# Mutating an antibody Fv against an HNH domain-containing protein

The target is an HNH domain-containing protein from a Pseudonocardiales bacterium.

Target sequence: MLRDQLDPAAAIRHAETVCLDSGKTNRTPCWICGRPIRYARAAVHRLIGVADGGDPTDPDNLVPAHRSCAPVPNSRRW

Starting Fv, numbered sequentially along each chain: VH: QVQLVESGPALVKPTQTLTLTCSFSGFSLSTSNLRVSWIRQPPGKALEWLALILRLNSALYSSSLKTRLTISKDTSKSQVVLTMTNMDPVDTATYYCARTFLDVFRGYMYFDLWGRGTLVTVSS VL: QPVLTQPPSASGTPGQRVTISCSGSSSNFGGLYVSWYQQVPGTAPKLLIYGNDERPSGVPDRFSGSKSATSASLAISGLQSEDEADYYCAALYFGSPPTYVFGGGTKLTVL

Predicted structure:
Amino acid sequence: MLRDQLDPAAAIRHAETVCLDSGKTNRTPCWICGRPIRYARAAVHRLIGVADGGDPTDPDNLVPAHRSCAPVPNSRRW
Amino acid sequence: QVQLVESGPALVKPTQTLTLTCSFSGFSLSTSNLRVSWIRQPPGKALEWLALILRLNSALYSSSLKTRLTISKDTSKSQVVLTMTNMDPVDTATYYCARTFLDVFRGYMYFDLWGRGTLVTVSS
Amino acid sequence: QPVLTQPPSASGTPGQRVTISCSGSSSNFGGLYVSWYQQVPGTAPKLLIYGNDERPSGVPDRFSGSKSATSASLAISGLQSEDEADYYCAALYFGSPPTYVFGGGTKLTVL
Repeated sequence: MLRDQLDPAAAIRHAETVCLDSGKTNRTPCWICGRPIRYARAAVHRLIGVADGGDPTDPDNLVPAHRSCAPVPNSRRW
Repeated sequence: QVQLVESGPALVKPTQTLTLTCSFSGFSLSTSNLRVSWIRQPPGKALEWLALILRLNSALYSSSLKTRLTISKDTSKSQVVLTMTNMDPVDTATYYCARTFLDVFRGYMYFDLWGRGTLVTVSS
Repeated sequence: QPVLTQPPSASGTPGQRVTISCSGSSSNFGGLYVSWYQQVPGTAPKLLIYGNDERPSGVPDRFSGSKSATSASLAISGLQSEDEADYYCAALYFGSPPTYVFGGGTKLTVL
């Protein structure tokens, strides 16, 4: 596990998988609106965006949310 | 023993930057759901949460004060540092650091151990 | 900014049961976990209740918490003079970013 952290995209995917698995297990509601999530369609939301200095893999920074509630990250990154 | 101790100036002038240090012992930030927050209390008024340092150096801040606050940690020294810019007399308060339990999947956040606090007076 | 509302004061006599309420104005309050803190004047706050109804080690069982969709309550049974203090509810509110909110506090007087 630690040796594979040289691939940033794989580390991000792993952190997101853990987030959604933990959210499903705990039945965590959407962190943005507070309403229940259908986890087959859930998104991972970062409490602090990378542009604002948030770590994309920090377990404290990744929370489950509805796709419709989470901002589209690439709409502002041209 | 498990404790947190705040240190910093007792008096600052308006417009100056406040730097407070929380020195903690008896627990680690690296191996648990334990974090550190700063909370303040103006004399005779309610508690106000200011900031929380997360596991990997990201931070959450009070929305009303976020442009004035920076929280950081030095795990090798067991310290968390709060910086607050552009101090004003209304910022006169006792400032506490507190051990914070955080579980984002349950939505739990609470302060299970508090420092004794340090009074900061902002006066010309 | 979410608000947690507490009565500014409460009172009781030794041996009685007192409750202190904490109400949330947001529709999200029902899904939140509330904590309660005791602050004896001149001292730092102390955690009494977390997770709506859980007591940390060292807190007497005469302190208890409960939670509904719109309010939380701290109950103190067998009231003692040492219980005279300020009491704060608090919760982490969902959001982007989330925010941690304290109630305005309740001053409990033991008569």

Every structure and binding outcome described here is a computational prediction, not a measurement.

## VH L54V and VL F94L

With VH L54V and VL F94L, the modelled interaction gets weaker. VH Val54 still meets target Asp60, but VL Leu94 touches only target Trp31, whereas the phenylalanine also covered Pro29 and Gly34. VH Phe105 loses contacts too. Smaller side chains may cover too little surface here.

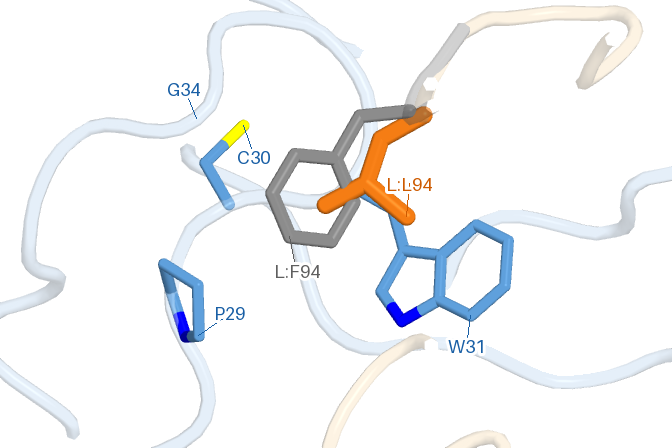
VL F94L near target Pro29, Trp31 and Gly34, with the old side chain gray, the new one orange and the target's residues blue. Each close-up shows one of several predicted models, with close polar atoms joined by dashes; the description keeps to bonds found in a majority of the models.

## VH L60I, L102F and F105R

Together, VH L60I, L102F and F105R are predicted to be harmless, though the parent sequence stays. VH Ile60 only grazes target Ile48, and VH Phe102 keeps the leucine's contact with target Asp60. VH Phe105 lay against target Cys19, Ser22, Gly23, Asn26 and Pro64. Arginine retains only Cys19, but hydrogen-bonds to the target backbone at Pro59 and Leu62, which may compensate.

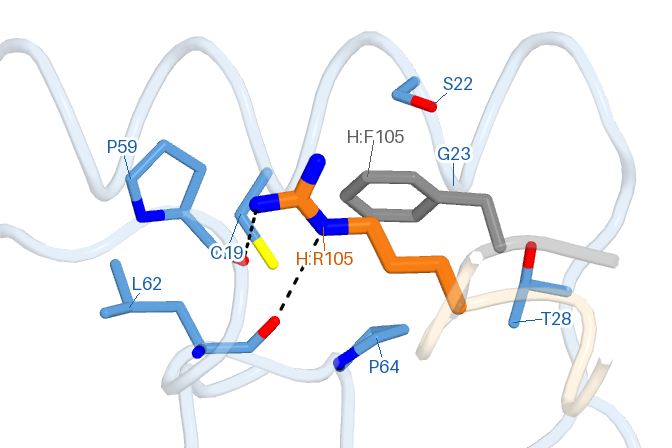
VH F105R among target Cys19, Ser22, Pro59, Leu62 and Pro64.

## VL F94I and S96L

The VL F94I and S96L mutant performs about like the parent sequence in silico and is not kept. VL Ile94 retains only target Trp31, while VL Leu96 replaces a hydrogen bond to target His45 with nonpolar contact. The VL Phe94 ring therefore seems dispensable in some combinations.

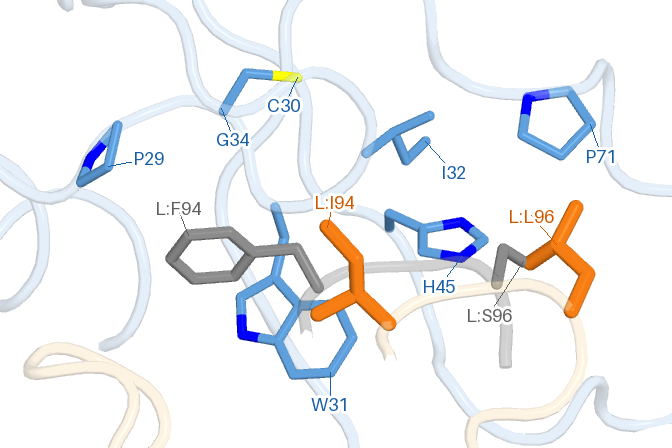
VL F94I and S96L near target Pro29, Trp31, Gly34 and His45.

## VH A59G, VH G107P and VL G31N

VH A59G, VH G107P and VL G31N greatly outperform the starting design in silico, and this mutant becomes the parent sequence. VH Pro107 rests against target Trp31, which the glycine hardly reached. Proline stacks well on aromatic rings and may also stiffen CDR-H3. VL Asn31 adds a hydrogen bond to the backbone of target Gly34, while VH position 59 remains marginal beside target Ile48.

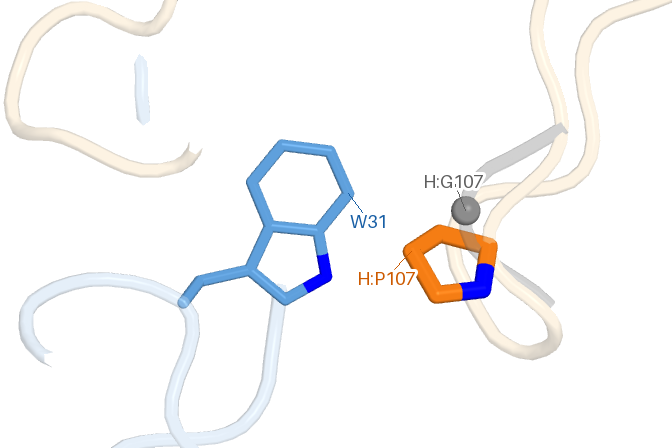
VH G107P beside target Trp31.

## VH G59A, VL N31G and VL G95N

Combining VH G59A, VL N31G and VL G95N leaves the modelled interaction about unchanged, so the parent sequence stays. VH Ala59 only brushes target Ile48, and the two VL mutations remove hydrogen bonds to the target backbone at Gly34 and Trp31. Of the previous three mutations, only VH Pro107 remains, which suggests it supplies much of their gain, although VL G95N complicates the comparison.

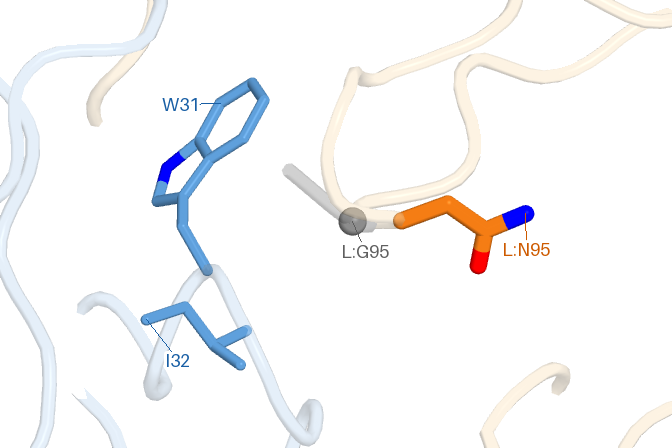
VL G95N near target Trp31 and Ile32.

## VH F105L and VL G95I

VH F105L with VL G95I is expected to hurt. VH Leu105 keeps its backbone hydrogen bond to target Thr28 but no longer reaches Cys19, Gly23 or Asn26. VL Ile95 loses the glycine's backbone bond to target Trp31. That bond also vanished harmlessly in the previous mutant, making the missing ring the likelier cause.

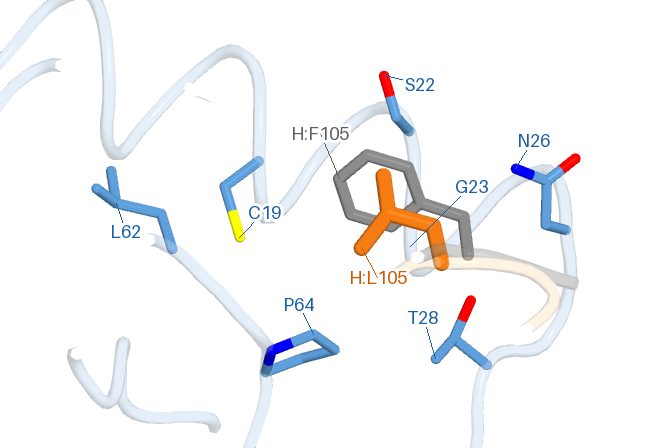
VH F105L among target Cys19, Ser22, Gly23, Asn26 and Pro64.

## VH V104D and VL L92P

The modelled interaction gets much weaker with VH V104D and VL L92P. VH Val104 touched target Trp31, Asp60 and Val63 and hydrogen-bonded to Trp31 through its backbone, whereas aspartate merely skims Trp31. VL Pro92 also loses the leucine's contact with that tryptophan. A carboxylate probably suits this partly nonpolar site poorly, especially near target Asp60.

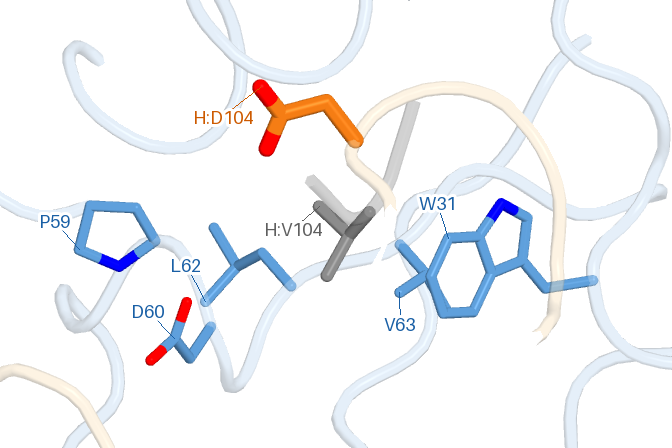
VH V104D near target Trp31, Asp60 and Val63.

## VH F105Y and VL L92F

VH F105Y and VL L92F are predicted to be harmless but are not carried forward. VH Tyr105 reproduces all the phenylalanine's contacts, and VL Phe92 still meets target Trp31. Both sites appear to accept these aromatic replacements.

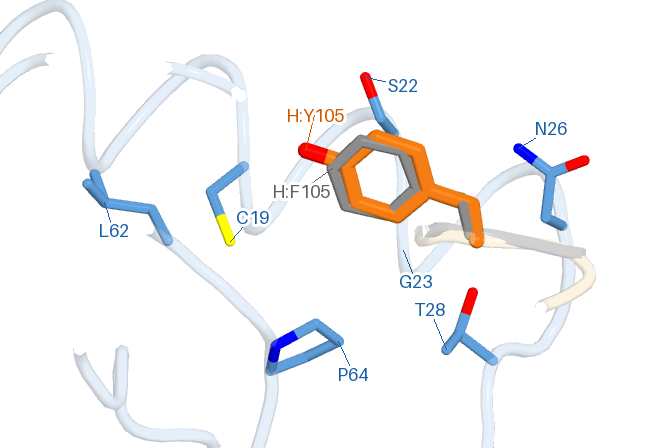
VH F105Y among target Cys19, Ser22, Gly23, Asn26 and Pro64.

## VH L54Y and F105L

Paired, VH L54Y and F105L underperform in silico. VH Tyr54 gains a hydrogen bond to the backbone of target Asp60, but neighbouring VH Arg55 and Leu56 lose their backbone bonds to the target. VH Leu105 again falls short of target Cys19, Gly23 and Asn26. The new bond apparently cannot offset these losses.

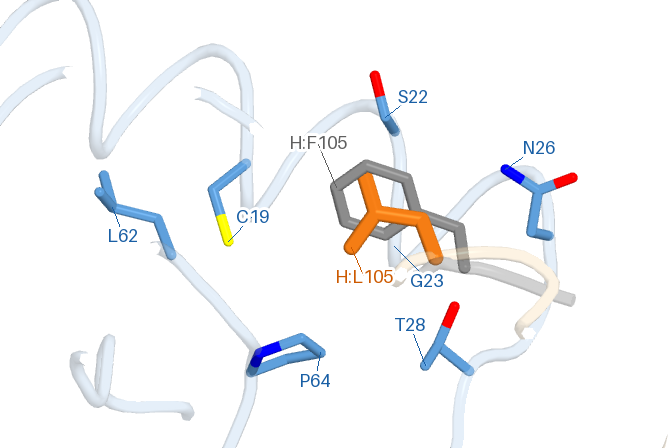
VH F105L near target Cys19, Ser22, Asn26 and Pro64.

## VH R35P and VL S96F

The VH R35P and VL S96F mutant is about level by the score, and the parent sequence stands. Proline removes the salt bridge from VH Arg35 to target Asp60, but VH Arg55 forms one instead. VL Phe96 trades a hydrogen bond for packing against target His45 and Pro71. Either exchange may cushion the loss.

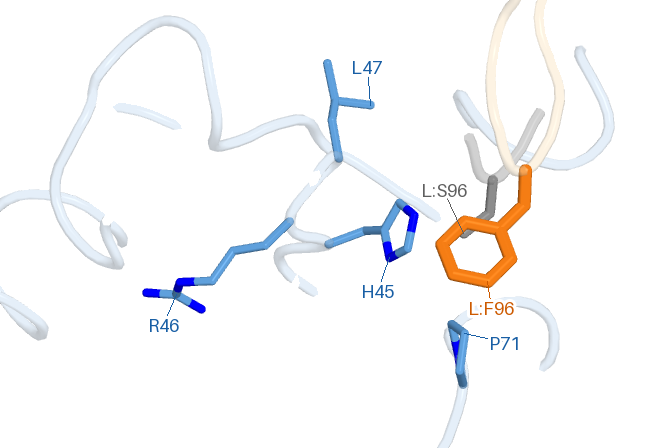
VL S96F beside target His45 and Pro71.

## VH L56I and L102R

VH L56I and L102R are predicted to be very harmful. VH Ile56 preserves the contacts with target Asp55 and Asp58, and VH Arg102 adds a salt bridge and a hydrogen bond to target Asp60. However, VH Val104 loses packing against target Trp31 and Val63, and VH Ser58 loses its bond to target Asp55. The new charge pair may come at the expense of loop fit.

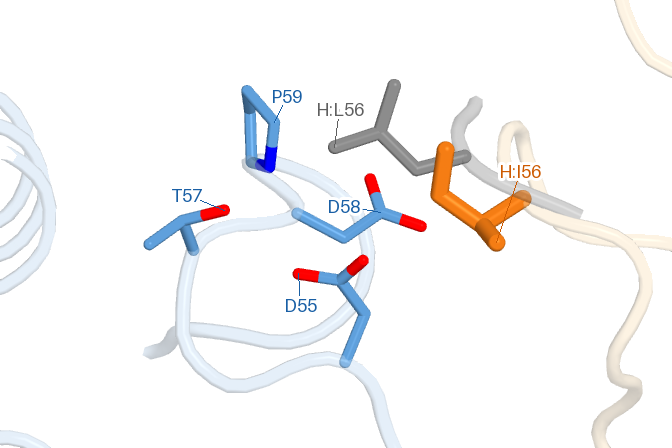
VH L56I beside target Asp55 and Asp58.

## VH N57G and VL S96D

VH N57G with VL S96D is superior by the score and becomes the parent sequence. VH position 57 has little contact with target Asp58 before or after. VL Asp96 gives up the serine's hydrogen bond to target His45 and lies against Ile32. These contacts do not explain the gain, though glycine might ease the CDR-H2 turn.

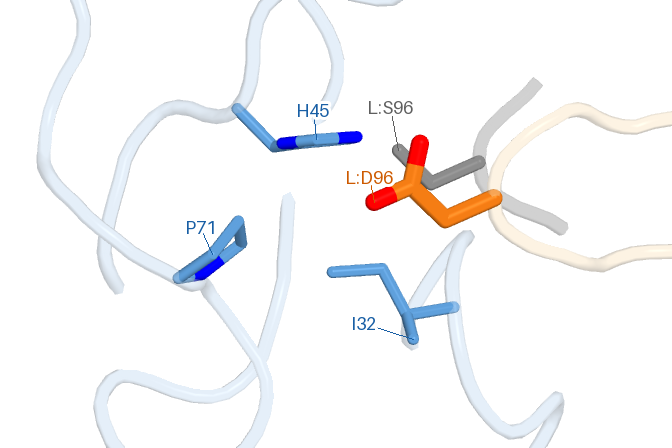
VL S96D near target Ile32 and His45.

## VH F105L and VL D96N

Introducing VH F105L and VL D96N is expected to hurt considerably. VH Leu105 keeps only target Pro64 and the backbone bond to Thr28, while VL Asn96 still touches target Ile32. The visible loss is again at VH position 105, although removing the charge could also matter.

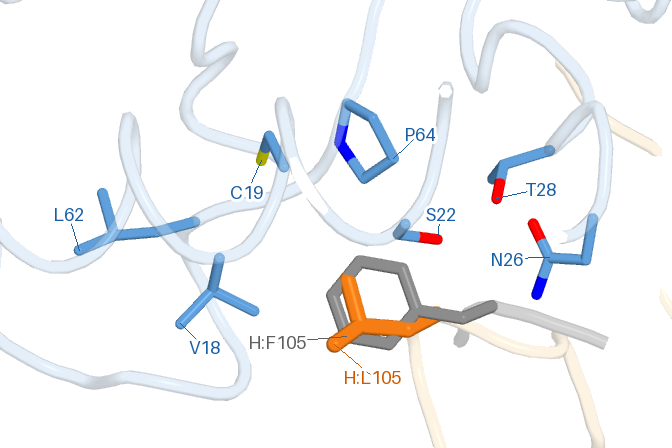
VH F105L near target Cys19, Ser22, Thr28 and Pro64.

## VH R35Y and F105H

The VH R35Y and F105H mutant is far inferior by the score. VH Tyr35 swaps the salt bridge to target Asp60 for a hydrogen bond. VH Arg55 takes over the bridge, but VH Leu54 loses its target contacts. VH His105, smaller and more polar than phenylalanine, misses target Cys19, Gly23 and Pro64. Both sites may contribute.

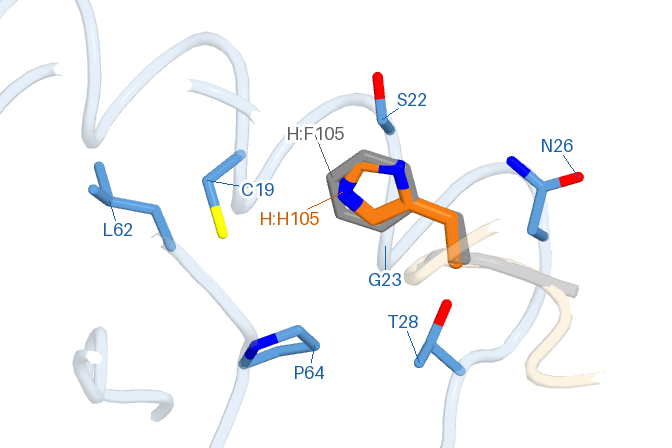
VH F105H among target Cys19, Ser22, Asn26 and Pro64.

## VH V104Y, VH F105H and VL D96E

With VH V104Y, VH F105H and VL D96E, the modelled interaction weakens sharply. VH Tyr104 adds hydrogen bonds to target Asp60 but loses the backbone bond to Trp31, and VL Glu96 reaches target His45 as well as Ile32. VH His105 retains only its backbone bond to target Thr28. Its lost packing plausibly outweighs the additions.

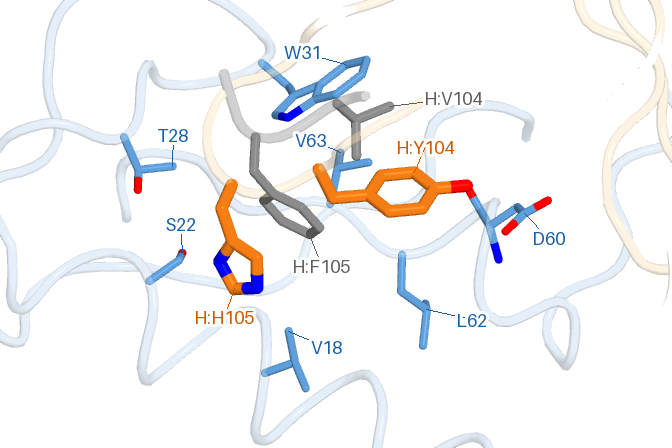
VH V104Y and F105H near target Thr28, Trp31, Asp60 and Val63.

## VH R35Y, L60M and F105Y

VH R35Y, L60M and F105Y underperform by a wide margin in silico. VH Met60 gains packing against target Leu47 and Ile48, but VH Tyr105 now misses target Gly23, Asn26 and Thr28. VH Tyr35 again replaces the salt bridge to target Asp60 with a hydrogen bond, and VH Leu54 and Arg55 shed contacts. Since VH F105Y was tolerated earlier, VH R35Y is a suspect, though it is never tested alone.

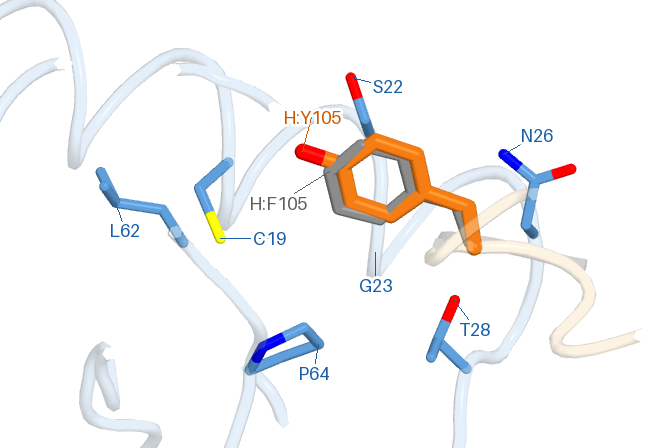
VH F105Y near target Cys19, Ser22, Thr28 and Pro64.

## VH G59N, VH P107R and VL N28Q

Combined, VH G59N, VH P107R and VL N28Q are predicted to be highly harmful. VH Asn59 stays peripheral. VH Arg107 reaches target Thr28 and Pro29 as well as Trp31, but lacks proline's rigidity. VL Gln28 loses the asparagine's hydrogen bond to the backbone of target Cys33, and VL Asn31 loses its bond to target Gly34. Touching more residues may not make up for a looser loop.

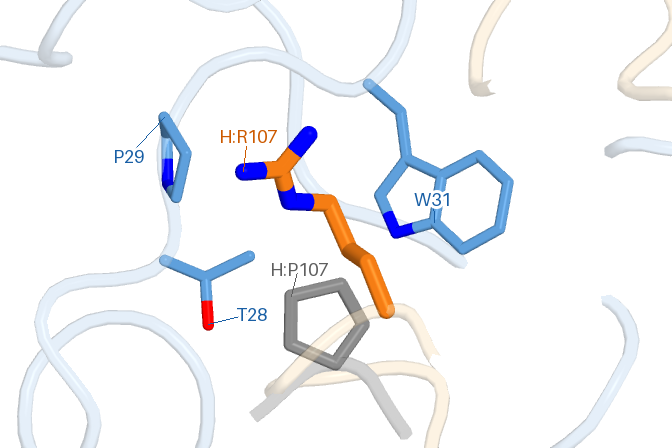
VH P107R beside target Thr28, Pro29 and Trp31.

## The final design

The best design carries VH N57G, A59G and G107P with VL G31N and S96D. It far outperforms the starting Fv in silico, and its interface is predicted with confidence.

Final sequence: VH: QVQLVESGPALVKPTQTLTLTCSFSGFSLSTSNLRVSWIRQPPGKALEWLALILRLGSGLYSSSLKTRLTISKDTSKSQVVLTMTNMDPVDTATYYCARTFLDVFRPYMYFDLWGRGTLVTVSS VL: QPVLTQPPSASGTPGQRVTISCSGSSSNFGNLYVSWYQQVPGTAPKLLIYGNDERPSGVPDRFSGSKSATSASLAISGLQSEDEADYYCAALYFGDPPTYVFGGGTKLTVL

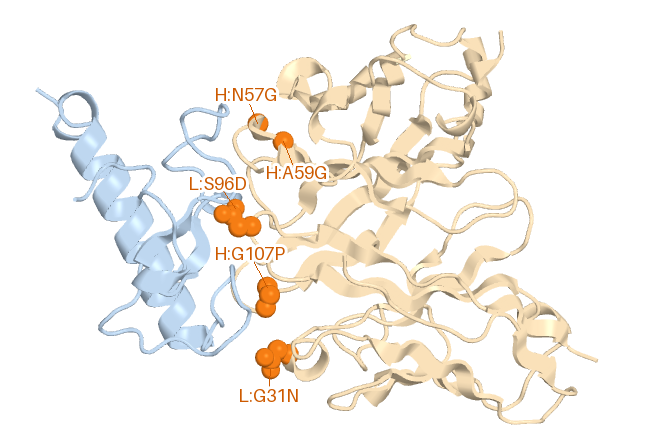
The final complex, with the target pale blue, the binder pale orange and side chains that differ from the start as orange spheres.

## What this target wants from a binder

The predictions favor nonpolar side chains around target Trp31, supplied by VH Val104 and Pro107 and VL Leu92, Phe94 and Pro98. At VH position 105, they favor a large side chain spanning the patch from target Cys19 to Pro64. Phenylalanine serves well, and tyrosine or arginine is tolerated in some combinations.

Target Asp60 pairs with VH Arg35, or with VH Arg55 in its absence, while VH Leu54, Leu56 and Ser58 line the surrounding stretch. Glycine at VH position 57 and aspartate at VL position 96 are favored as a pair.

The predictions argue against leucine or histidine at VH position 105 and tyrosine at VH position 35. With less evidence, they also disfavor aspartate at VH position 104 and arginine at VH positions 102 and 107. These mutations were all tested in combination, so individual blame is uncertain. Extra hydrogen bonds and salt bridges are not expected to help when they cost existing packing.